# Shaping a nanobody against a bacterial cyclophilin-like domain

Target, a bacterial cyclophilin-like domain-containing protein: MRVILSLFCLFSFVLGEKMEIFVTIKEQKLKAVLAENSSAKALYKELEKGDIIINASDYGGFEKSGKLPSPLPRNDEQITMQPCDIILYSGQTFVLAYDTNSWLLTRLGKLDGISKDELKKLLGTGDAKIRLSVR

Starting nanobody: QVQLVETGGGLVQAGGSLRLSCATSGFTLSDKLAGWYRQAPGKERELVASISDDDYKFYADSVKGRFTISRDNAKNTISLEMNSLKPDDTAVYYCNIRRRGIRGSNNWGQGTQVTVSS

Modelled complex:
Amino acid sequence: MRVILSLFCLFSFVLGEKMEIFVTIKEQKLKAVLAENSSAKALYKELEKGDIIINASDYGGFEKSGKLPSPLPRNDEQITMQPCDIILYSGQTFVLAYDTNSWLLTRLGKLDGISKDELKKLLGTGDAKIRLSVR
Amino acid sequence: QVQLVETGGGLVQAGGSLRLSCATSGFTLSDKLAGWYRQAPGKERELVASISDDDYKFYADSVKGRFTISRDNAKNTISLEMNSLKPDDTAVYYCNIRRRGIRGSNNWGQGTQVTVSS
């Protein structure tokens, strides 16, 4: 019991930080903190196998989105996504939000260290190339 | 013109069942987010259940296991089966549809009263 508690405490201390990935746009590498759900864990596992490149299209004036190589577990809730949210739409579409929308969506994570306005400028108009990585 | 018309409300004893129906017209239902909301006197309108364009369903914790949302695109109908009704379920129930897109794309019905007596 004490050894298990000590390992749990050490694990919790080391794992007290959330899982993180990197999102690179136009050579700018941004940190993203992943959500604590099976969808985000599955994304992390795919990225351990190699980087994913999304050739994202602008959709609706609030997101850049494109398909992942394979579907992930789906944990949709009715939410209003916010700028910098990272979202899974319909189990296989990667979404980086730069404005709001309400839908049945799965949270994957959130970009850290960038404002809404900075993100919109970085993404630009039209298509955006988004690289996802664990390092 | 977009129309949503709710029917099926009424008075029912606690533990009873009701089926609400929302007839839709003036738009394509199959690509919308559809939902049922409710508003009790003095309270905010709250989401009860929603169903996505690919039939993924979401339920508020307060109704999970008791209510079932469904959609029939051929009949342009959104339904809510309500079982094991409680007095706390008493409210006006509203049908809603939402387009995926820029914020503000909401359409509401006029509502149907559900009253659950103890």
């Amino acid at each position: 019991m004490r050894v298990i508690l000590s390992l749990f405490c050490l694990f919790s201390f080391v794992l007290g930080e959330k899982m993180e990935i990197f999102v690179t746009i136009k050579e700018q590498k941004l940190k993203a903190v992943l959500a604590e759900n099976s969808s985000a864990k599955a994304l992390y596992k795919e990225l351990e196998k190699g980087d994913i490149i999304i050739n994202a299209s602008d959709y609706g004036g609030f997101e850049k989105s494109g398909k992942l190589p394979s579907p992930l577990p789906r944990n949709d809730e009715q939410i209003t996504m916010q700028p910098c949210d990272i979202i899974l739409y319909s189990g296989q579409t990667f979404v980086l939000a730069y404005d709001t929308n309400s839908w049945l969506l799965t949270r994957l994570g959130k970009l850290d260290g960038i404002s809404k306005d900075e993100l919109k400028k970085l993404l630009g108009t039209g298509d955006a190339k988004i690289r996802l990585s664990v390092r | 013109q977009v129309q949503l018309v709710e029917t099926g409300g009424g008075l029912v004893q606690a533990g009873g069942s009701l089926r609400l129906s929302c007839a839709t017209s003036g738009f394509t239902l199959s690509d919308k987010l559809a939902g049922w909301y409710r508003q009790a006197p003095g309270k905010e309108r709250e989401l009860v259940a929603s169903i996505s364009d690919d039939d993924y369903k979401f339920y508020a914790d307060s109704v999970k296991g008791r209510f079932t949302i469904s959609r029939d695109n051929a009949k342009n109908t959104i339904s809510l089966e309500m079982n094991s009704l409680k007095p706390d379920d008493t409210a006006v129930y509203y049908c809603n549809i939402r387009r995926r897109g820029i914020r503000g794309s909401n359409n509401w019905g006029q509502g149907t009263q559900v009253t659950v007596s103890s």

The site includes target strand residues Y59, E63, E77, Q78, Y89, W103 and L104, and loop residues R74, D76 and S90. Numbering is sequential along each chain and follows no antibody scheme. All structures and outcomes are computed, so experiments might show something different.

## The CDRs around target W103 and L104

Problem: Is the D54N/R100P candidate an improvement over the starting nanobody?

Solution: No, it is predicted to be a large step backward. In CDR2, D54 forms a salt bridge with target R74, while R100 in CDR3 pairs with target E63. Both charges disappear, and no reliable binding mode emerges. Either mutation could be responsible.

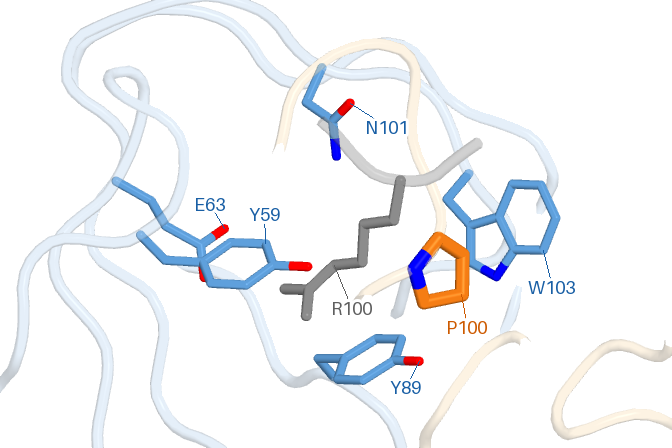
R100P is shown beside target Y59, E63, Y89 and W103, with the old side chain gray, the new one orange and target residues blue. The close-ups each come from a single predicted structure, whose polar contacts are dashed; a bond that most other predictions lack is treated as absent in the text.

Problem: Does R100N compromise recognition of the target?

Solution: Yes, predicted recognition suffers severely. Besides pairing with target E63, arginine lies against target Y59, Y89 and W103. Asparagine keeps the W103 contact and hydrogen-bonds to target N101 as the binder shifts. It is probably too short to span this aromatic patch.

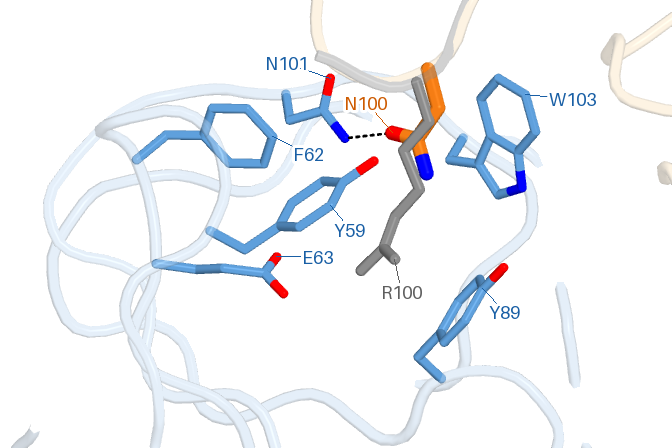
R100N is shown with target Y59, E63, Y89, N101 and W103.

Problem: What verdict would you give L33I in CDR1?

Solution: Unfavourable; computed binding drops sharply. Leucine rests against target W103 and L104, whereas the isoleucine candidate cannot be placed with confidence. Branching nearer the backbone may spoil a close hydrophobic fit.

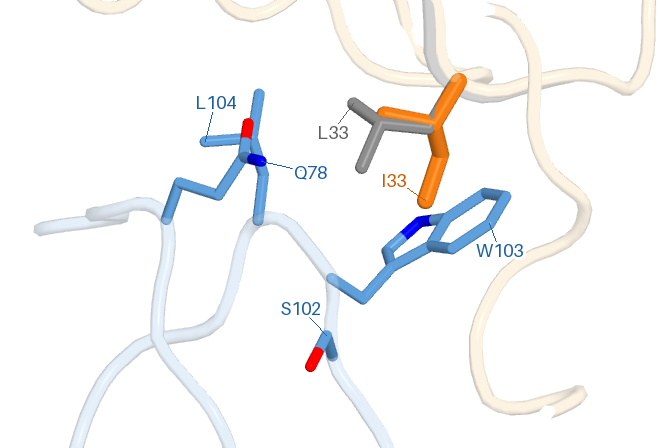
L33I is overlaid on the earlier pose beside target W103 and L104.

Problem: If we introduce S52G in CDR2, should the binder improve?

Solution: No, expect a steep decline. Serine touches target L104, and without that side chain the docking becomes uncertain. Glycine may also loosen the loop.

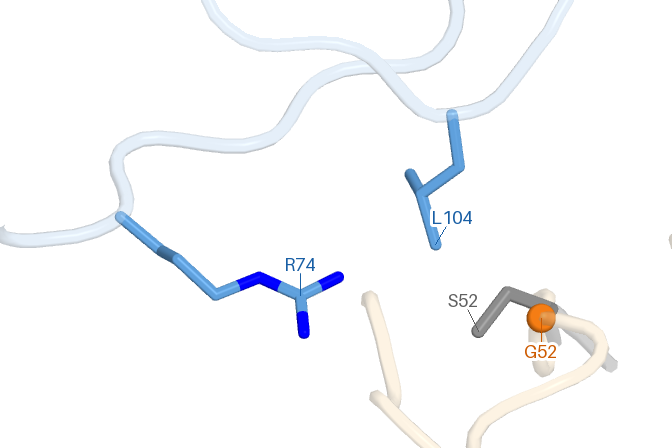
S52G is shown with target R74 and L104.

Problem: Would the nanobody bind better or worse after R98K and R100Y in CDR3?

Solution: Better, by prediction. R98 leans on target S102 and W103, which lysine only grazes. Y100 trades the salt bridge to target E63 for a hydrogen bond, keeps the packing on target Y59, Y89 and W103, and extends it to F62, E63 and N101. A ring plausibly suits this patch, though neither mutation is tested alone here. Both enter the running best.

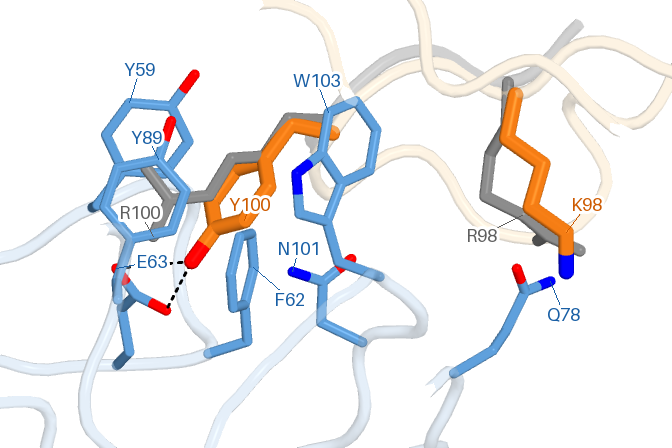
R100Y and R98K are shown with target Y59, F62, E63, Y89 and W103.

## The surface from target Q78 to Y89

Problem: What consequence do D31T in CDR1 and S50H in CDR2 have for binding?

Solution: Modelled binding becomes much weaker. D31 only brushes target W103, while S50 hydrogen-bonds to target Q78. The candidate has no dependable pose. Histidine may crowd Q78, but its effect cannot be separated from that of D31T.

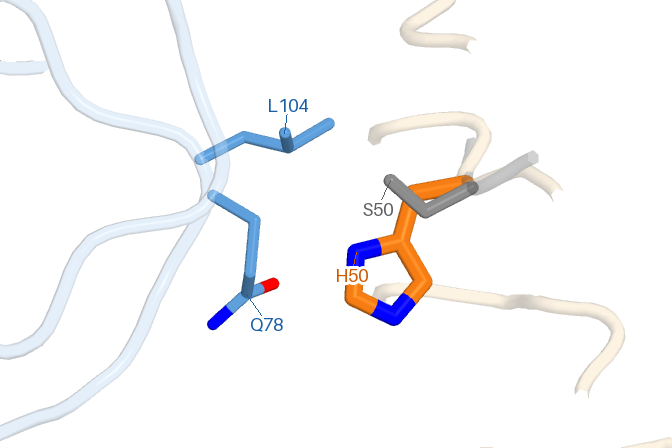
S50H is shown with target Q78 and L104.

Problem: Is K98V an improvement over the running best?

Solution: No, it is a major predicted setback. Lysine merely skims target S102 and W103, yet valine leaves the binding mode unresolved. Such light contacts do not explain the loss.

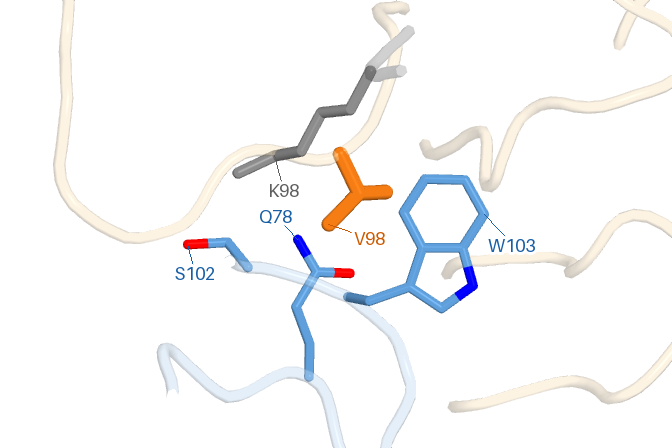
K98V is overlaid on the earlier pose beside target Q78, S102 and W103.

Problem: Does D53E in CDR2 compromise recognition?

Solution: No, predicted recognition improves. Aspartate hardly reaches target Y89 and W103. Glutamate hydrogen-bonds to both and presses against W103, probably because its extra methylene carries the same charge farther. Binder L33 also gains contact with target Q78. D53E joins the running best.

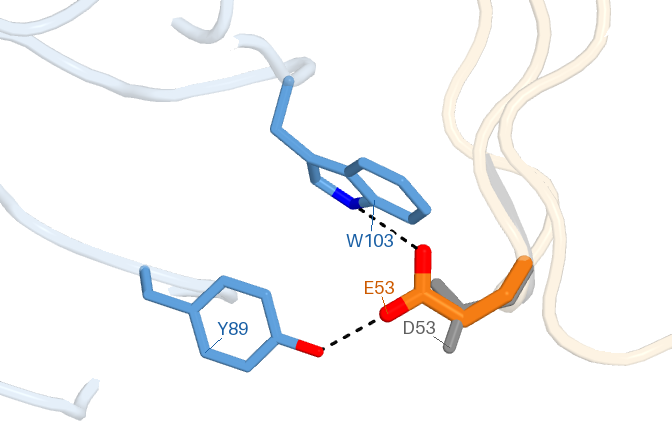
D53E is shown with target Y89 and W103.

## The target's R74 loop and aromatic patch

Problem: What verdict would you give Y56W with F58Y, both in CDR2?

Solution: Strongly unfavourable in the prediction. Y56 lies along target R74 and D76 and hydrogen-bonds to their backbone, while F58 covers target E77 and L104. The candidate finds no convincing placement. Tryptophan's bulk and missing hydroxyl could matter, as could the hydroxyl added at 58.

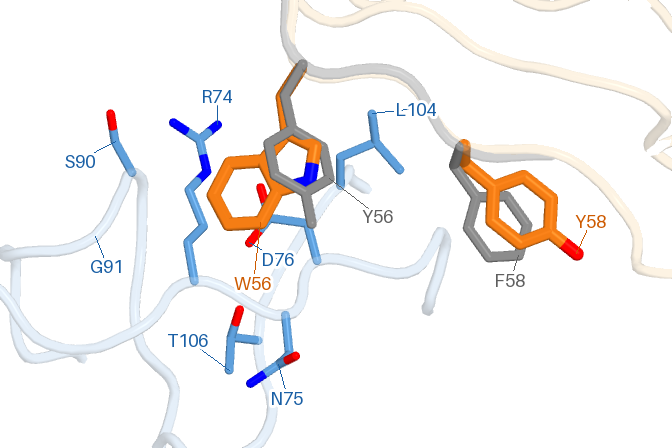
Y56W and F58Y are overlaid on the earlier pose beside target R74, D76 and L104.

Problem: If we introduce Y100R, should the binder improve?

Solution: No, expect no meaningful change. Arginine gives up tyrosine's broader packing but restores the salt bridge to target E63 and adds hydrogen bonds to target Y59 and Y89. Elsewhere, binder K98 and R103 gain contacts while L33 and G101 lose some. These exchanges seem to balance, so the earlier gain cannot simply be credited to tyrosine. The running best keeps Y100.

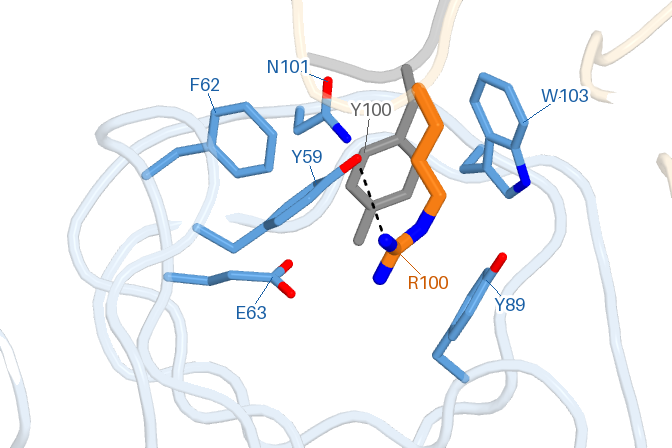
Y100R is shown with target Y59, E63, Y89 and W103.

Problem: Would the nanobody bind better or worse after D54R?

Solution: Far worse, according to the model. Aspartate pairs with target R74 and hydrogen-bonds to target S90, whereas arginine yields no trustworthy complex. A long, positive side chain is likely repelled by R74.

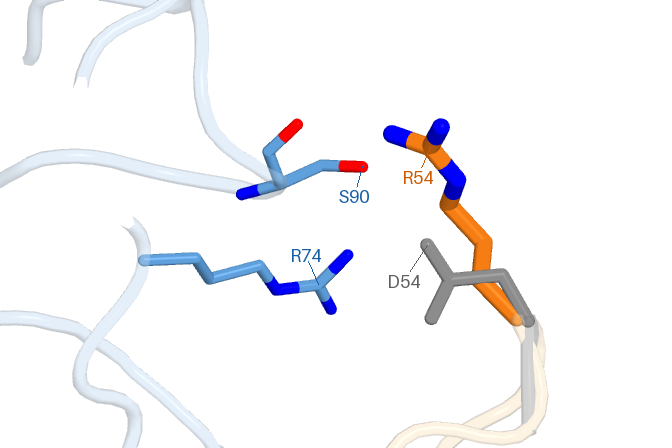
D54R is overlaid on the earlier pose beside target R74 and S90.

Problem: What consequence do Y56I and Y100K have for binding?

Solution: Predicted binding weakens greatly. The binder loses one ring from the target's R74 loop and another from the aromatic patch, and its position becomes uncertain. Arginine is tolerated at 100, but this pair cannot show whether lysine is.

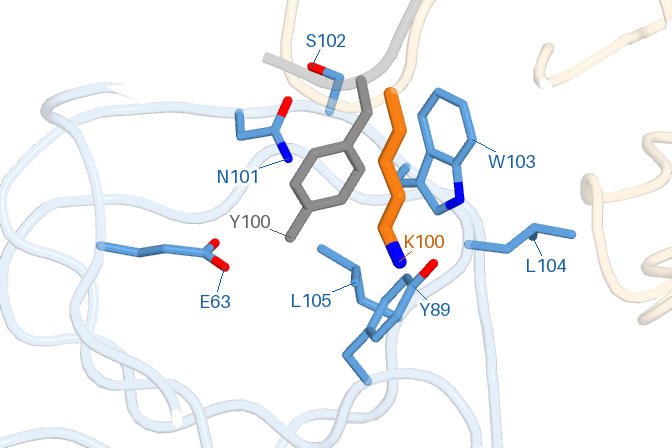
Y100K is overlaid on the earlier pose beside target E63, Y89 and W103.

Problem: Is D54W with G101V an improvement over the running best?

Solution: No, its computed binding falls far behind. Tryptophan cannot reproduce the D54 salt bridge to target R74. In CDR3, valine may disturb the G101 backbone, which hydrogen-bonds to target N101. With no reliable structure for the candidate, both explanations remain open.

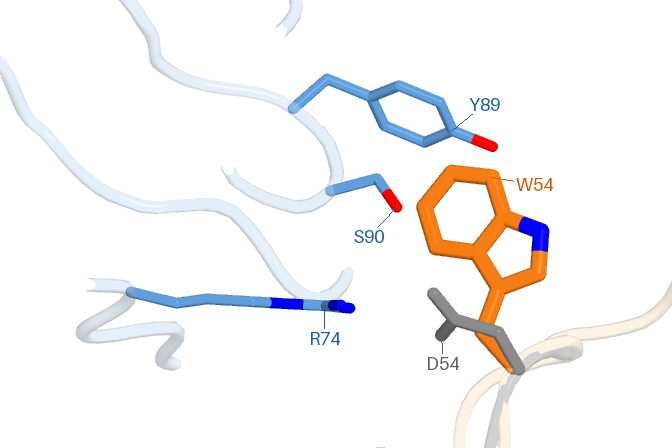
D54W is overlaid on the earlier pose beside target R74, Y89 and S90.

Problem: Do Y56A and Y100N compromise recognition?

Solution: Yes, predicted recognition is badly compromised. Small side chains replace the rings that cover target R74 and D76 and the aromatic patch, and no clear pose results. Asparagine also fares poorly in R100N, so alanine need not be the sole cause.

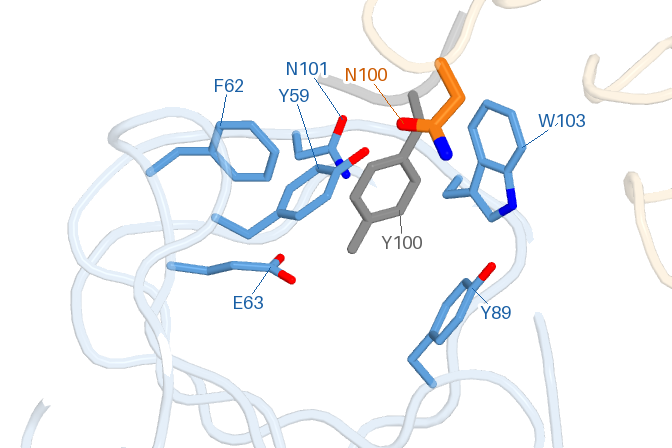
Y100N is overlaid on the earlier pose beside target Y59, F62, E63, Y89 and W103.

## Packing near target L104, and the flanks of CDR3

Problem: What verdict would you give F58Y with K98Y?

Solution: Unfavourable; expected binding drops a long way. Y58 keeps phenylalanine's contacts with target E77 and L104, and Y98 settles against target W103, which lysine only grazes. However, binder S52 and E53 lose their packing on L104 and W103, respectively. The added bulk may unsettle neighbouring contacts.

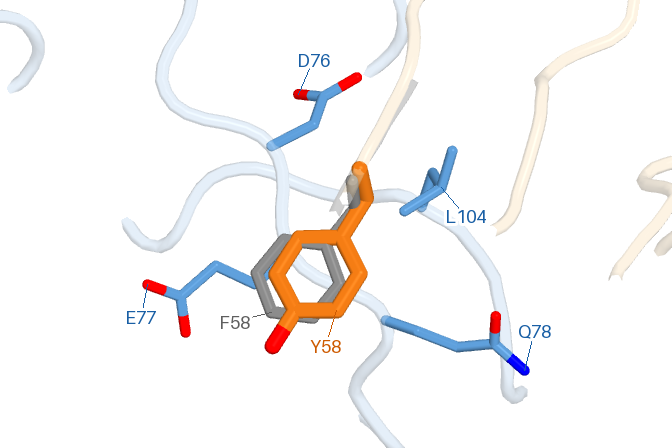
F58Y is shown with target D76, E77, Q78 and L104.

Problem: If we introduce F58H and R99G, should the binder improve?

Solution: No, expect a large decline. F58 covers target E77 and L104, R99 just brushes target W103, and the mutated complex is poorly defined. Histidine may be too polar for L104, or glycine may make CDR3 too flexible.

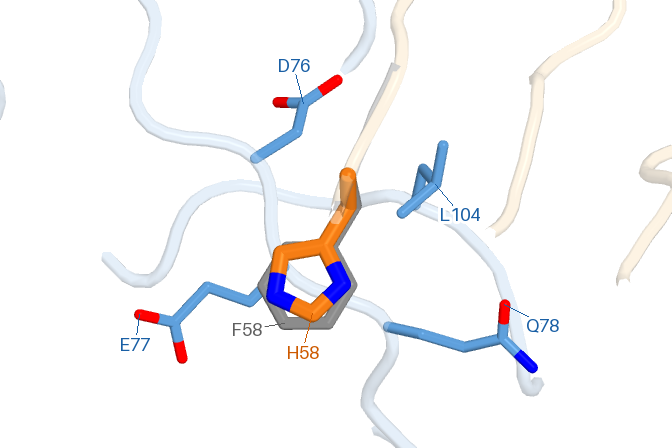
F58H is overlaid on the earlier pose beside target E77 and L104.

Problem: Would the nanobody bind better or worse after I102V and N106D in CDR3?

Solution: Better, the model predicts. Neither original residue holds a lasting contact with the target. V102 only skims target N101 and D106 still makes no steady contact, so the interface does not explain the gain. Both mutations join the running best.

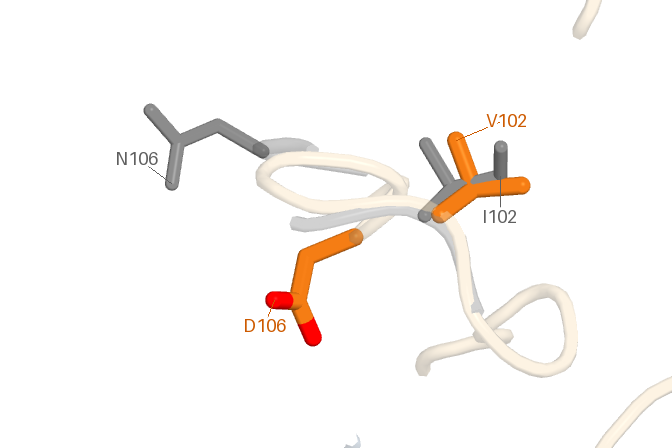
I102V and N106D are shown, with no target residue close enough to draw.

Problem: What consequence do L33F and Y56I have for binding?

Solution: Computed binding becomes far weaker. L33 nestles against target Q78, W103 and L104, where phenylalanine may be too large. Isoleucine lacks the ring and hydroxyl that Y56 offers target R74 and D76. The candidate has no credible docking, and neither mutation can be singled out.

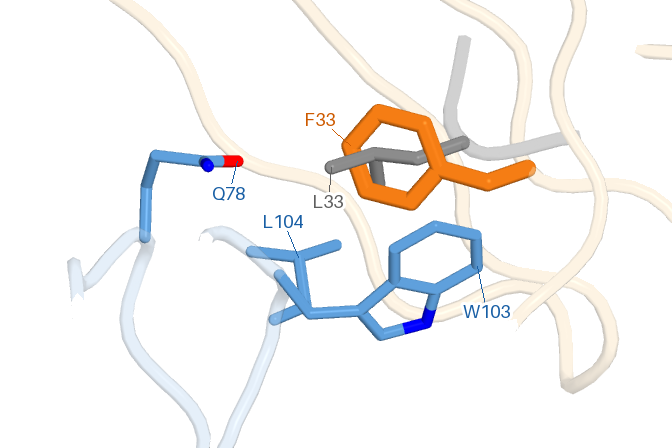
L33F is shown with target Q78, W103 and L104.

## The whole interface

The overall best carries D53E, R98K, R100Y, I102V and N106D. It is predicted to bind far better than the starting nanobody, with a confidently modelled interface.

Its sequence: QVQLVETGGGLVQAGGSLRLSCATSGFTLSDKLAGWYRQAPGKERELVASISEDDYKFYADSVKGRFTISRDNAKNTISLEMNSLKPDDTAVYYCNIKRYGVRGSDNWGQGTQVTVSS

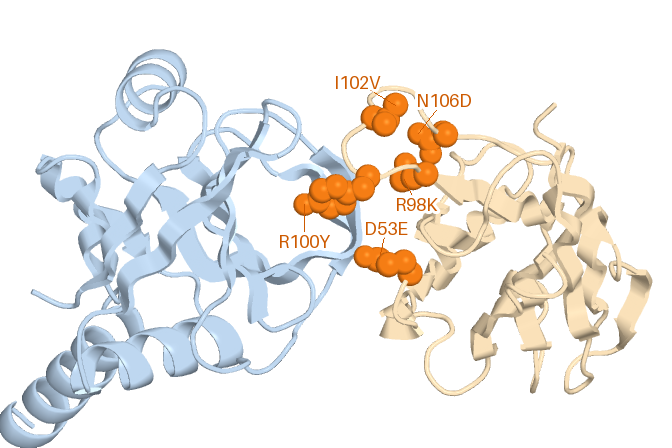
The final complex shows the target in pale blue and the binder in pale orange, with the mutated side chains as orange spheres.

The predictions favour acids at two CDR2 positions: glutamate at 53, long enough to reach target Y89 and W103, and aspartate at 54, facing target R74 and S90. Binder position 100 suits a large side chain that both covers the aromatic patch and bonds to target E63. Tyrosine and arginine serve about equally when compared directly.

Around these, the favoured binder keeps L33, S52 and F58 against target L104, Y56 along the target's R74 loop, and S50 with framework Y37 and L47 around target Q78. Support for S50, Y56 and F58 is less direct, since they change only in paired mutations, and the framework contacts are untested.

The predictions argue against reversing the charge at binder position 54, shortening 100 to asparagine, removing the side chain at 52, or placing a beta-branched residue at 33 or 98. Even a change as small as leucine to isoleucine can carry a large predicted cost on this surface.